Scientist: The chemical problem here is to cover a mixed surface of greasy side chains, charges and exposed backbone without stranding polar groups away from water. The target is a COMM domain-containing protein from Microctonus, possibly just one domain of it.

The target sequence is: MEMSKINFLLDKDEIRDLLNDFFYSCINEICGCKGPTYQQFIKIGWNEDEYNDIRTLICNLFTNPTLLYLDKTKLPQEFLEFSENIQVQMFDCLKEKQKYLVNALMKKYSQKNIQTLIDFDWRLKVILGSSEVASLREPLLQLDLRVMENEAENIVDLELNKNELDHLIKVLEAAI

The starting minibinder, 80 residues long, is: SSSLGINAYQLQFFLGFLTAAEESDDPEERRENLELAREALEFIEASVERNGGGDNPKGRRFVEALREELEEAEAEEAAQ

Computed backbone of the complex, before any changes:
């Protein structure tokens, strides 16, 4: 579903309060409580396929760790593609519920044998922004971590800025 | 050399909140982010115990180093 269509459906004054209720319902679903239904939010003006696509998009976005830091300088591109009015609504909902969301995700990741580090075998990659204008994004560093999940090895890629990486390196050096 | 018991996403949250606290000029934001970093560390510590990392000295030292990083940041904030 294209973002221009999503922004057209959702960026309307007459449904602003209803959209807030929808965002809170998505947060409730992530936290293990009753989530939204199509019928509850039919007055937003979407069909059931649009509802399902948008609910999935929002739930995925609201579980993104980079968004949940609530740092306006580090907002993910997927969030920035929403209209400014919708961004403000989402950010306000997330700010109110940040602790509940983070706690729920931390509990999910606490399940035994989910993506635990095997070793400090890591590779540093520098990810440069666009080759277009001089106005580039700050370089991202990609760290590949070996993890164990269900007796199988896998790779988890973390994207870190320089300060996050400096902390991790300091910890790694102290652990050796 | 078995698993360290440390969950990768819990570690990501810890690093992100710790860094967000260091980068903030707002004392309330710093305090809130340090609280979230501490919560993440507590989950990391529990995950290490549950996944057998308590028997792995490397995993224990890793978690101790994470705790030292957080305690240093908390002490710096208290001195402000």
């Amino acid at each position: 579903m294209e973002m221009s269509k999503i922004n057209f459906l959702l960026d309307k004054d007459e449904i602003r309060d209803l959209l807030n209720d929808f965002f809170y319902s998505c947060i409730n679903e992530i936290c293990g409580c009753k989530g939204p239904t199509y019928q509850q939010f039919i007055k937003i003006g979407w069909n059931e396929d649009e509802y399902n696509d948008i609910r999935t998009l929002i739930c995925n976005l609201f579980t993104n760790p980079t968004l949940l830091y609530l740092d306006k300088t580090k907002l993910p591109q997927e969030f920035l593609e929403f209209s400014e009015n919708i961004q403000v609504q989402m950010f306000d909902c997330l700010k109110e519920k940040q602790k509940y969301l983070v706690n729920a995700l931390m509990k999910k990741y606490s399940q035994k044998n989910i993506q635990t580090l095997i070793d400090f075998d890591w590779r540093l990659k520098v990810i440069l922004g666009s080759s277009e204008v001089a106005s580039l994004r700050e370089p991202l560093l990609q760290l590949d971590l070996r993890v164990m999940e269900n007796e199988a090895e896998n790779i988890v890629d973390l994207e870190l800025n320089k300060n996050e990486l400096d902390h991790l390196i300091k910890v790694l050096e102290a652990a050796i | 050399s078995s698993s360290l018991g440390i969950n990768a996403y819990q570690l990501q949250f810890f690093l992100g909140f710790l860094t967000a606290a260091e980068e903030s000029d707002d004392p309330e934001e710093r305090r809130e982010n340090l609280e979230l970093a501490r919560e993440a560390l507590e989950f990391i510590e529990a995950s290490v115990e549950r996944n057998g990392g308590g028997d792995n000295p490397k995993g224990r030292r890793f978690v101790e180093a994470l705790r030292e990083e957080l305690e240093e940041a908390e002490a710096e904030e208290a001195a402000q």

Colleague: Every structure here, and every gain, loss or tie, is a computational estimate rather than a measurement. Each round makes swaps in the parent, meaning the best binder so far, and is judged against it.

Scientist: Does predicted binding get worse or better with Q to S at position 10, F to N at 43 and R to Y at 50?

Colleague: Worse, most likely. In the binder's first helix, Q10 hydrogen-bonds to target S110 and the M106 backbone, whereas serine only grazes M106. In its second helix, N43 loses target K107 and Y50 loses S110. The starting design stays.

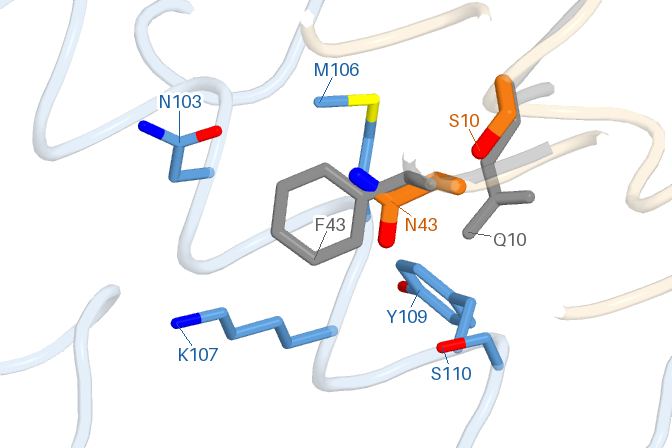
F43N and Q10S near target M106, K107 and S110, with old side chains gray, new ones orange and target residues blue. In every panel, a dashed line is a polar contact in that particular model; some don't hold up in repeat predictions, and the text doesn't count them.

Scientist: Does Q to S at position 10, with F to H at 43, favour binding or disfavour it?

Colleague: Neither, the predictions suggest, so the parent stays. Serine again loses both hydrogen bonds, but histidine retains the ring's packing on target M106 and K107 and bonds to N103, perhaps compensating.

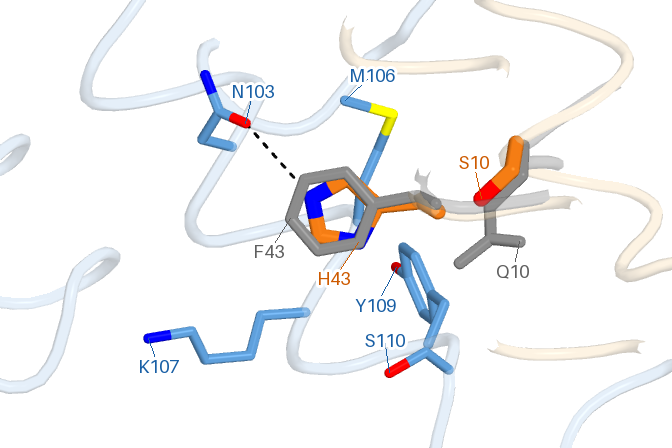
F43H and Q10S near target N103, M106 and K107.

Scientist: What is the expected effect of L to Y at position 15, E to L at 22 and E to Y at 69?

Colleague: Essentially none, and the parent stands. Binder position 15 shifts from target L168 to L160. Both glutamates' hydrogen bonds to target H167 vanish, as does a salt bridge to K170, while the tyrosine at 69 bonds to the target's E164 backbone. The exchanges may cancel.

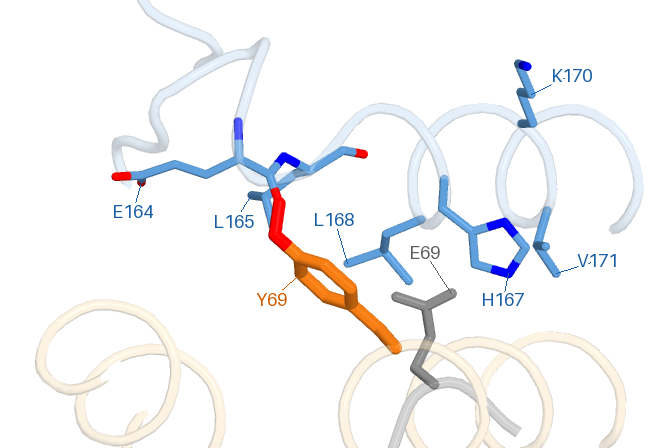
E69Y near target E164, H167 and K170.

Scientist: Would L to W at position 11 leave binding unaffected?

Colleague: Yes, essentially, as modelled. Leucine hardly reaches the target, while tryptophan packs against its F120, L143, L145 and L168. But binder L4 loses F120 and L15 loses L168, so the ring may merely replace its neighbours' contacts. It is not kept.

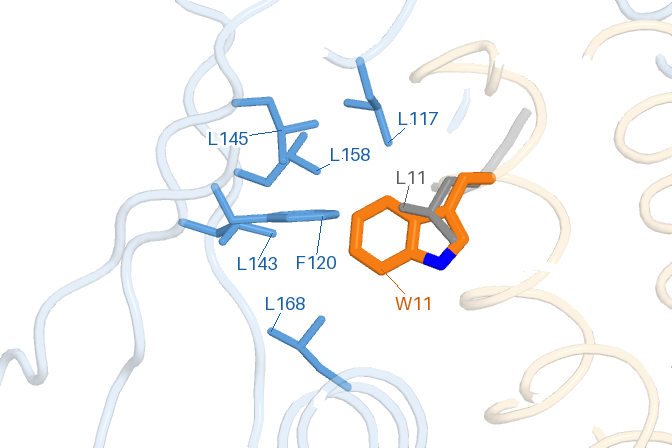
L11W near target F120, L143, L145 and L168.

Scientist: Is binding worse or better with L to M at position 4 and F to M at 62?

Colleague: Better, most likely, and this becomes the parent. In the binder's opening loop, M4 retains the backbone bond to target L117. In its third helix, M62 gives up target F120 and L168 but reaches L117, keeping V171, L172 and A175. Flexible methionines may fit this greasy patch more comfortably, though neither is tested alone.

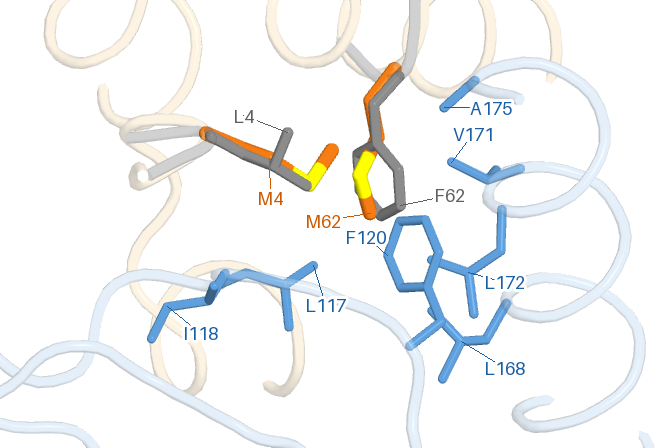
F62M and L4M near target L117, F120, V171 and L172.

Scientist: Do S to I at position 1, Y to F at 9 and L to H at 15 favour binding?

Colleague: They strongly disfavour it in the predictions and are dropped. Binder position 1 trades a hydrogen bond with target E153 for packing on L172, F9 loses target Q115 and V156, and polar H15 sits against L168 and V171. Binder M4 and I6 also lose their backbone bonds to target L117, suggesting a dislodged loop.

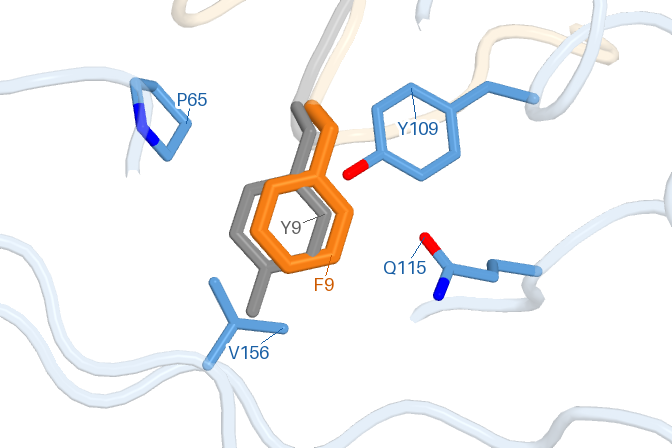
Y9F near target P65, Y109, Q115 and V156.

Scientist: What should I expect from S to F at position 3 and F to Q at 13?

Colleague: They are expected to diminish binding, so the parent stays. Binder position 3 exchanges its hydrogen bond to target T116 for packing. F13 rests on target P65, L68, L105 and M106, and glutamine keeps only P65 and M106, probably suiting this hydrophobic hollow poorly.

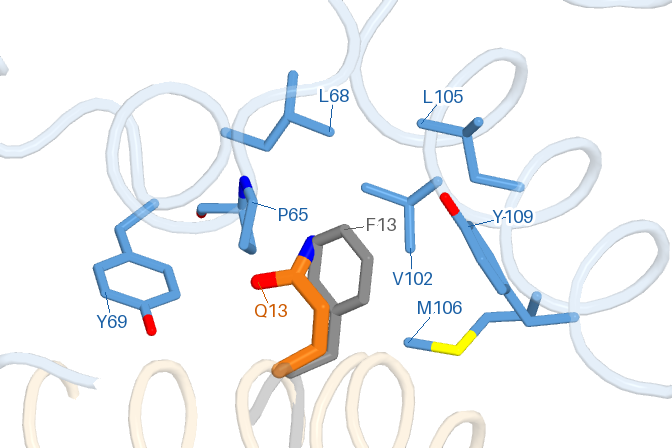
F13Q near target P65, L68, L105 and M106.

Scientist: Is it true that A to L at position 8 leaves binding unchanged?

Colleague: No, predicted binding rises, giving a new parent. Alanine, at the start of the binder's first helix, packs only on target V156. Leucine keeps the backbone bond to target Q115 and reaches L117, L145 and V147, apparently filling spare hydrophobic space. Binder M4 and G5 also gain backbone bonds to the target strand.

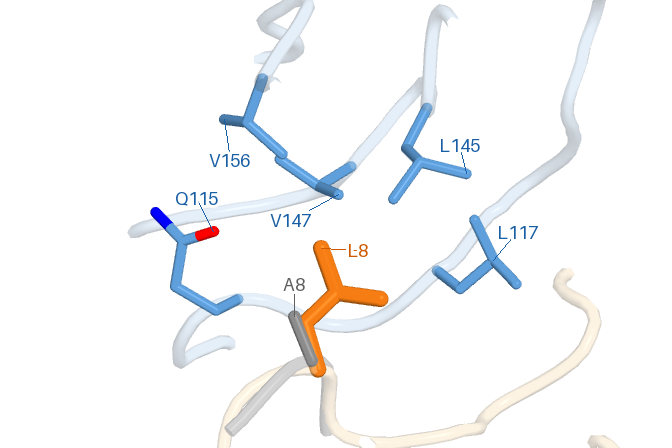
A8L near target Q115, L117, L145 and V147.

Scientist: Worse or better with S to P at position 3, Y to K at 9 and A to I at 40?

Colleague: Better, by prediction, and all three carry forward. Binder P3 trades a hydrogen bond to the target's L117 backbone for packing on I118. K9 keeps target Y109 and Q115 but loses I114. I40 covers target V102 as well as M106, plausibly burying more nonpolar surface, though the credit cannot be divided.

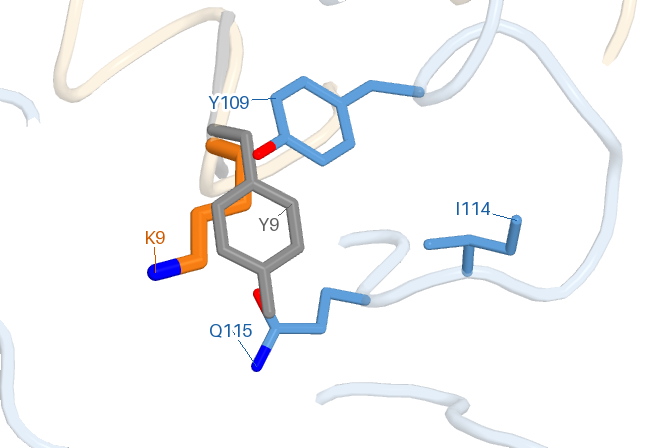
Y9K near target Y109, I114 and Q115.

Scientist: Do K to N at position 9 and L to A at 66 favour or disfavour binding?

Colleague: Neither, it seems from the models, so the parent remains. Binder N9 keeps target Y109 but loses Q115, and A66 only skims target V171. Binder L11 picks up V171, possibly covering for it.

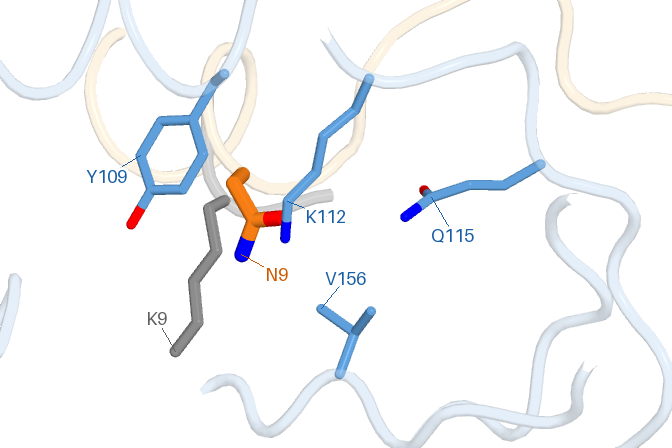
K9N near target Y109 and Q115.

Scientist: What is the expected effect of E to D at position 23, F to D at 43 and K to M at 58?

Colleague: Diminished binding, so they are discarded. Binder D23 gains a salt bridge with target K74 but approaches the like-charged D71. D43 loses nearly all the ring's packing on target M106 and K107, and M58 exchanges a salt bridge with D119 for contact with A175. Any of these could contribute.

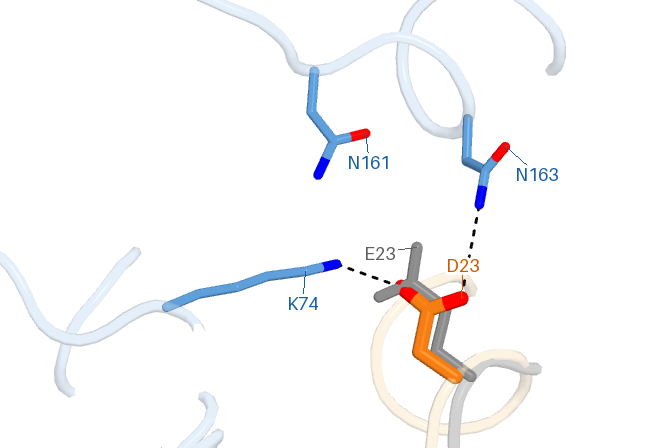
E23D near target K74, N161 and N163.

Scientist: Would G to V at position 16, F to H at 17 and K to Q at 58 leave binding unaffected?

Colleague: No, modelled binding drops, and the parent holds. Binder V16 gains packing on target Y69, but the more polar H17 largely loses phenylalanine's hold on L68, Y69 and V102. Q58, being uncharged, forfeits the bridge to target D119.

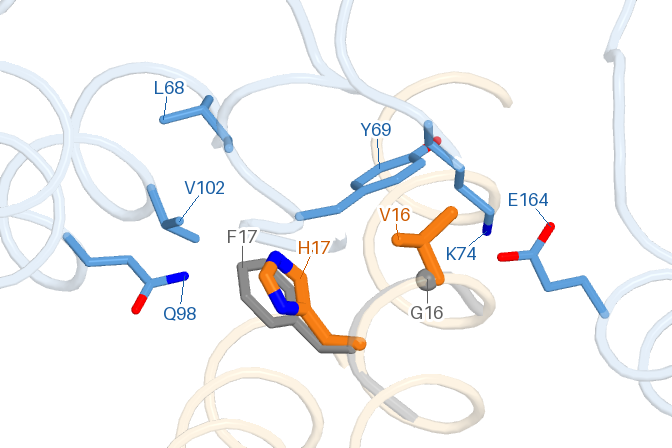
F17H and G16V near target L68, Y69 and V102.

Scientist: Does binding get worse or better with I to T at position 6, K to L at 9 and R to S at 50?

Colleague: Worse, most likely, so none is kept. Binder T6 preserves the backbone bond to target L117 but loses the side-chain packing. L9 loses target Q115, and S50 seems too short to reach the S110 backbone as arginine does.

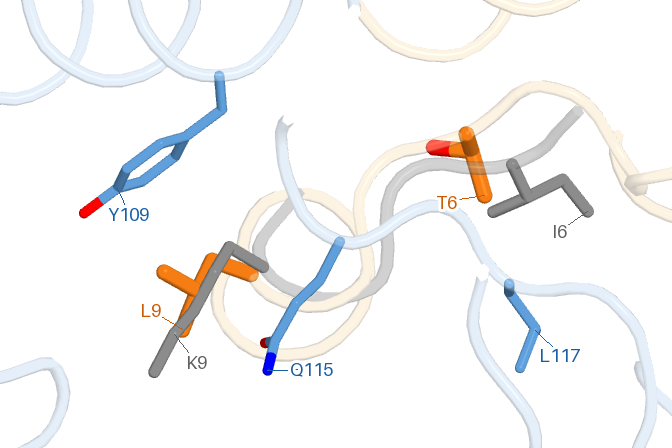
I6T and K9L near target Y109, Q115 and L117.

Scientist: Do Q to I at position 10, G to Y at 16 and A to I at 65 favour binding?

Colleague: They are predicted to disfavour it heavily, leaving the parent in place. Binder I10 still packs on target M106 and Y109 but cannot form glutamine's hydrogen bonds. Y16 packs on target Y69 and E164, and I65 adds A174. The extra bulk might shift the binder, though the contacts do not establish that.

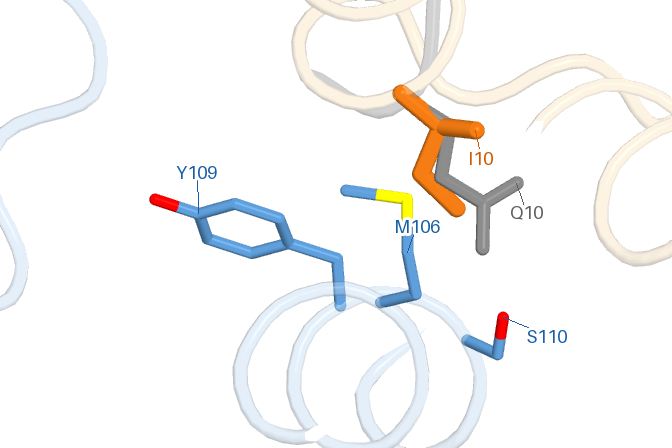
Q10I near target M106, Y109 and S110.

Scientist: What is expected from E to D at position 39, I to K at 40 and R to Q at 50?

Colleague: Greatly diminished binding, so the parent stays. Binder position 39 loses only a faint contact with target K99, and Q50 retains the bond to S110. K40 bonds to target N103 but brings a charge beside hydrophobic V102 and M106, a plausible cost.

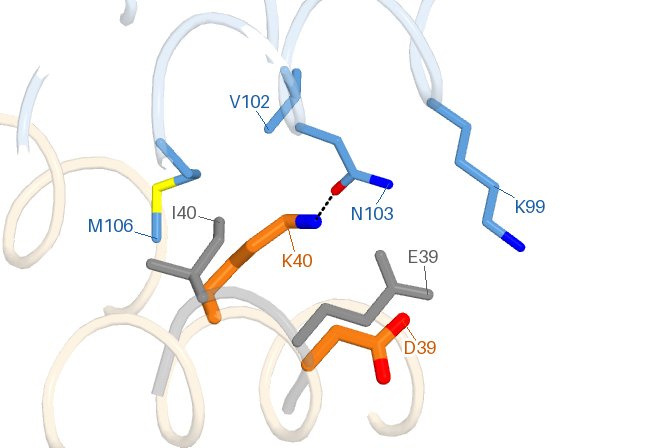
I40K and E39D near target K99, V102, N103 and M106.

Scientist: Is binding unaffected by L to V at position 18 and I to E at 40?

Colleague: No, predicted binding drops sharply, and both are set aside. Binder V18 still packs on target H167, but E40 loses V102, and binder F13 loses target L105 and Y109. Either charge at 40 now accompanies a large loss, suggesting a nonpolar preference, although other swaps come along each time.

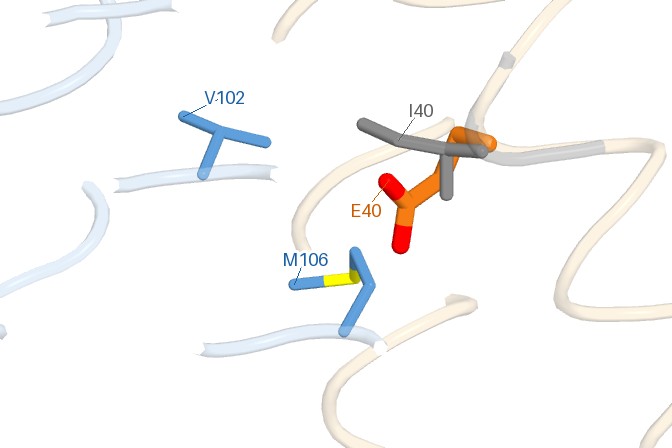
I40E near target V102 and M106.

Scientist: Worse or better with Q to F at position 10 and T to L at 19?

Colleague: Worse, the models suggest, so the parent is retained. Binder F10 packs on target M106, Y109 and S110 without glutamine's hydrogen bonds, and L19 keeps N163 but loses E164. Packing may be a poor substitute for those bonds.

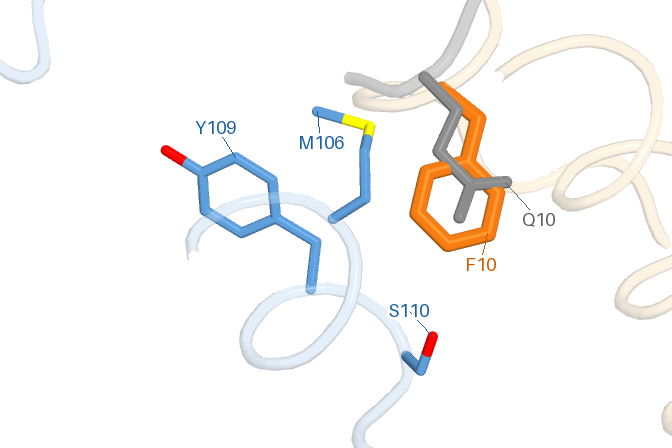
Q10F near target M106, Y109 and S110.

Scientist: Which design is best overall?

Colleague: The round nine design, carrying P3, M4, L8, K9, I40 and M62. It is predicted to bind far better than the start, with a confidently modelled interface.

Its sequence is: SSPMGINLKQLQFFLGFLTAAEESDDPEERRENLELAREILEFIEASVERNGGGDNPKGRRMVEALREELEEAEAEEAAQ

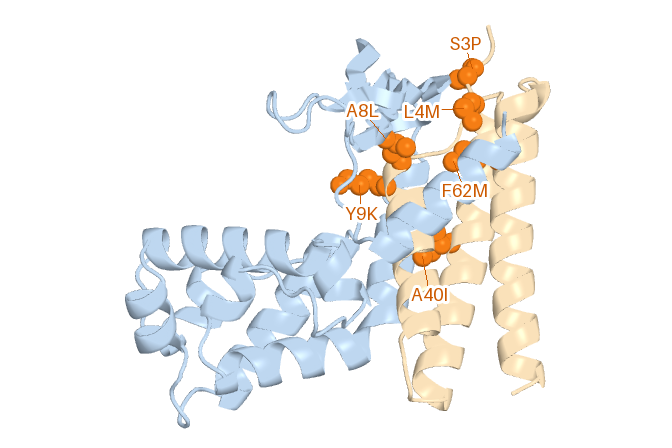
The final complex, with the target pale blue, the binder pale orange and side chains that differ from the start as orange spheres.

Scientist: What does this target want from a binder?

Colleague: The predictions favour a loop, binder residues 4 to 6, whose backbone pairs with the target strand around L117, followed by leucine at 8 reaching L145 and V147. That leucine is the only improvement isolated by a single swap. They also favour methionines at binder positions 4 and 62, phenylalanines at 13 and 17 against the target's hydrophobic helical face, isoleucine at 40 over V102 and M106, and a ring at 43.

Among polar contacts, they favour binder Q10 bonding to target M106 and S110, though serine is tolerated alongside H43, and binder K58 pairing with target D119. What they suggest avoiding, always from combined swaps, is charge at binder position 40, polar replacements at 13 and 17, greasy residues at 10, and anything that loosens the loop's backbone pairing.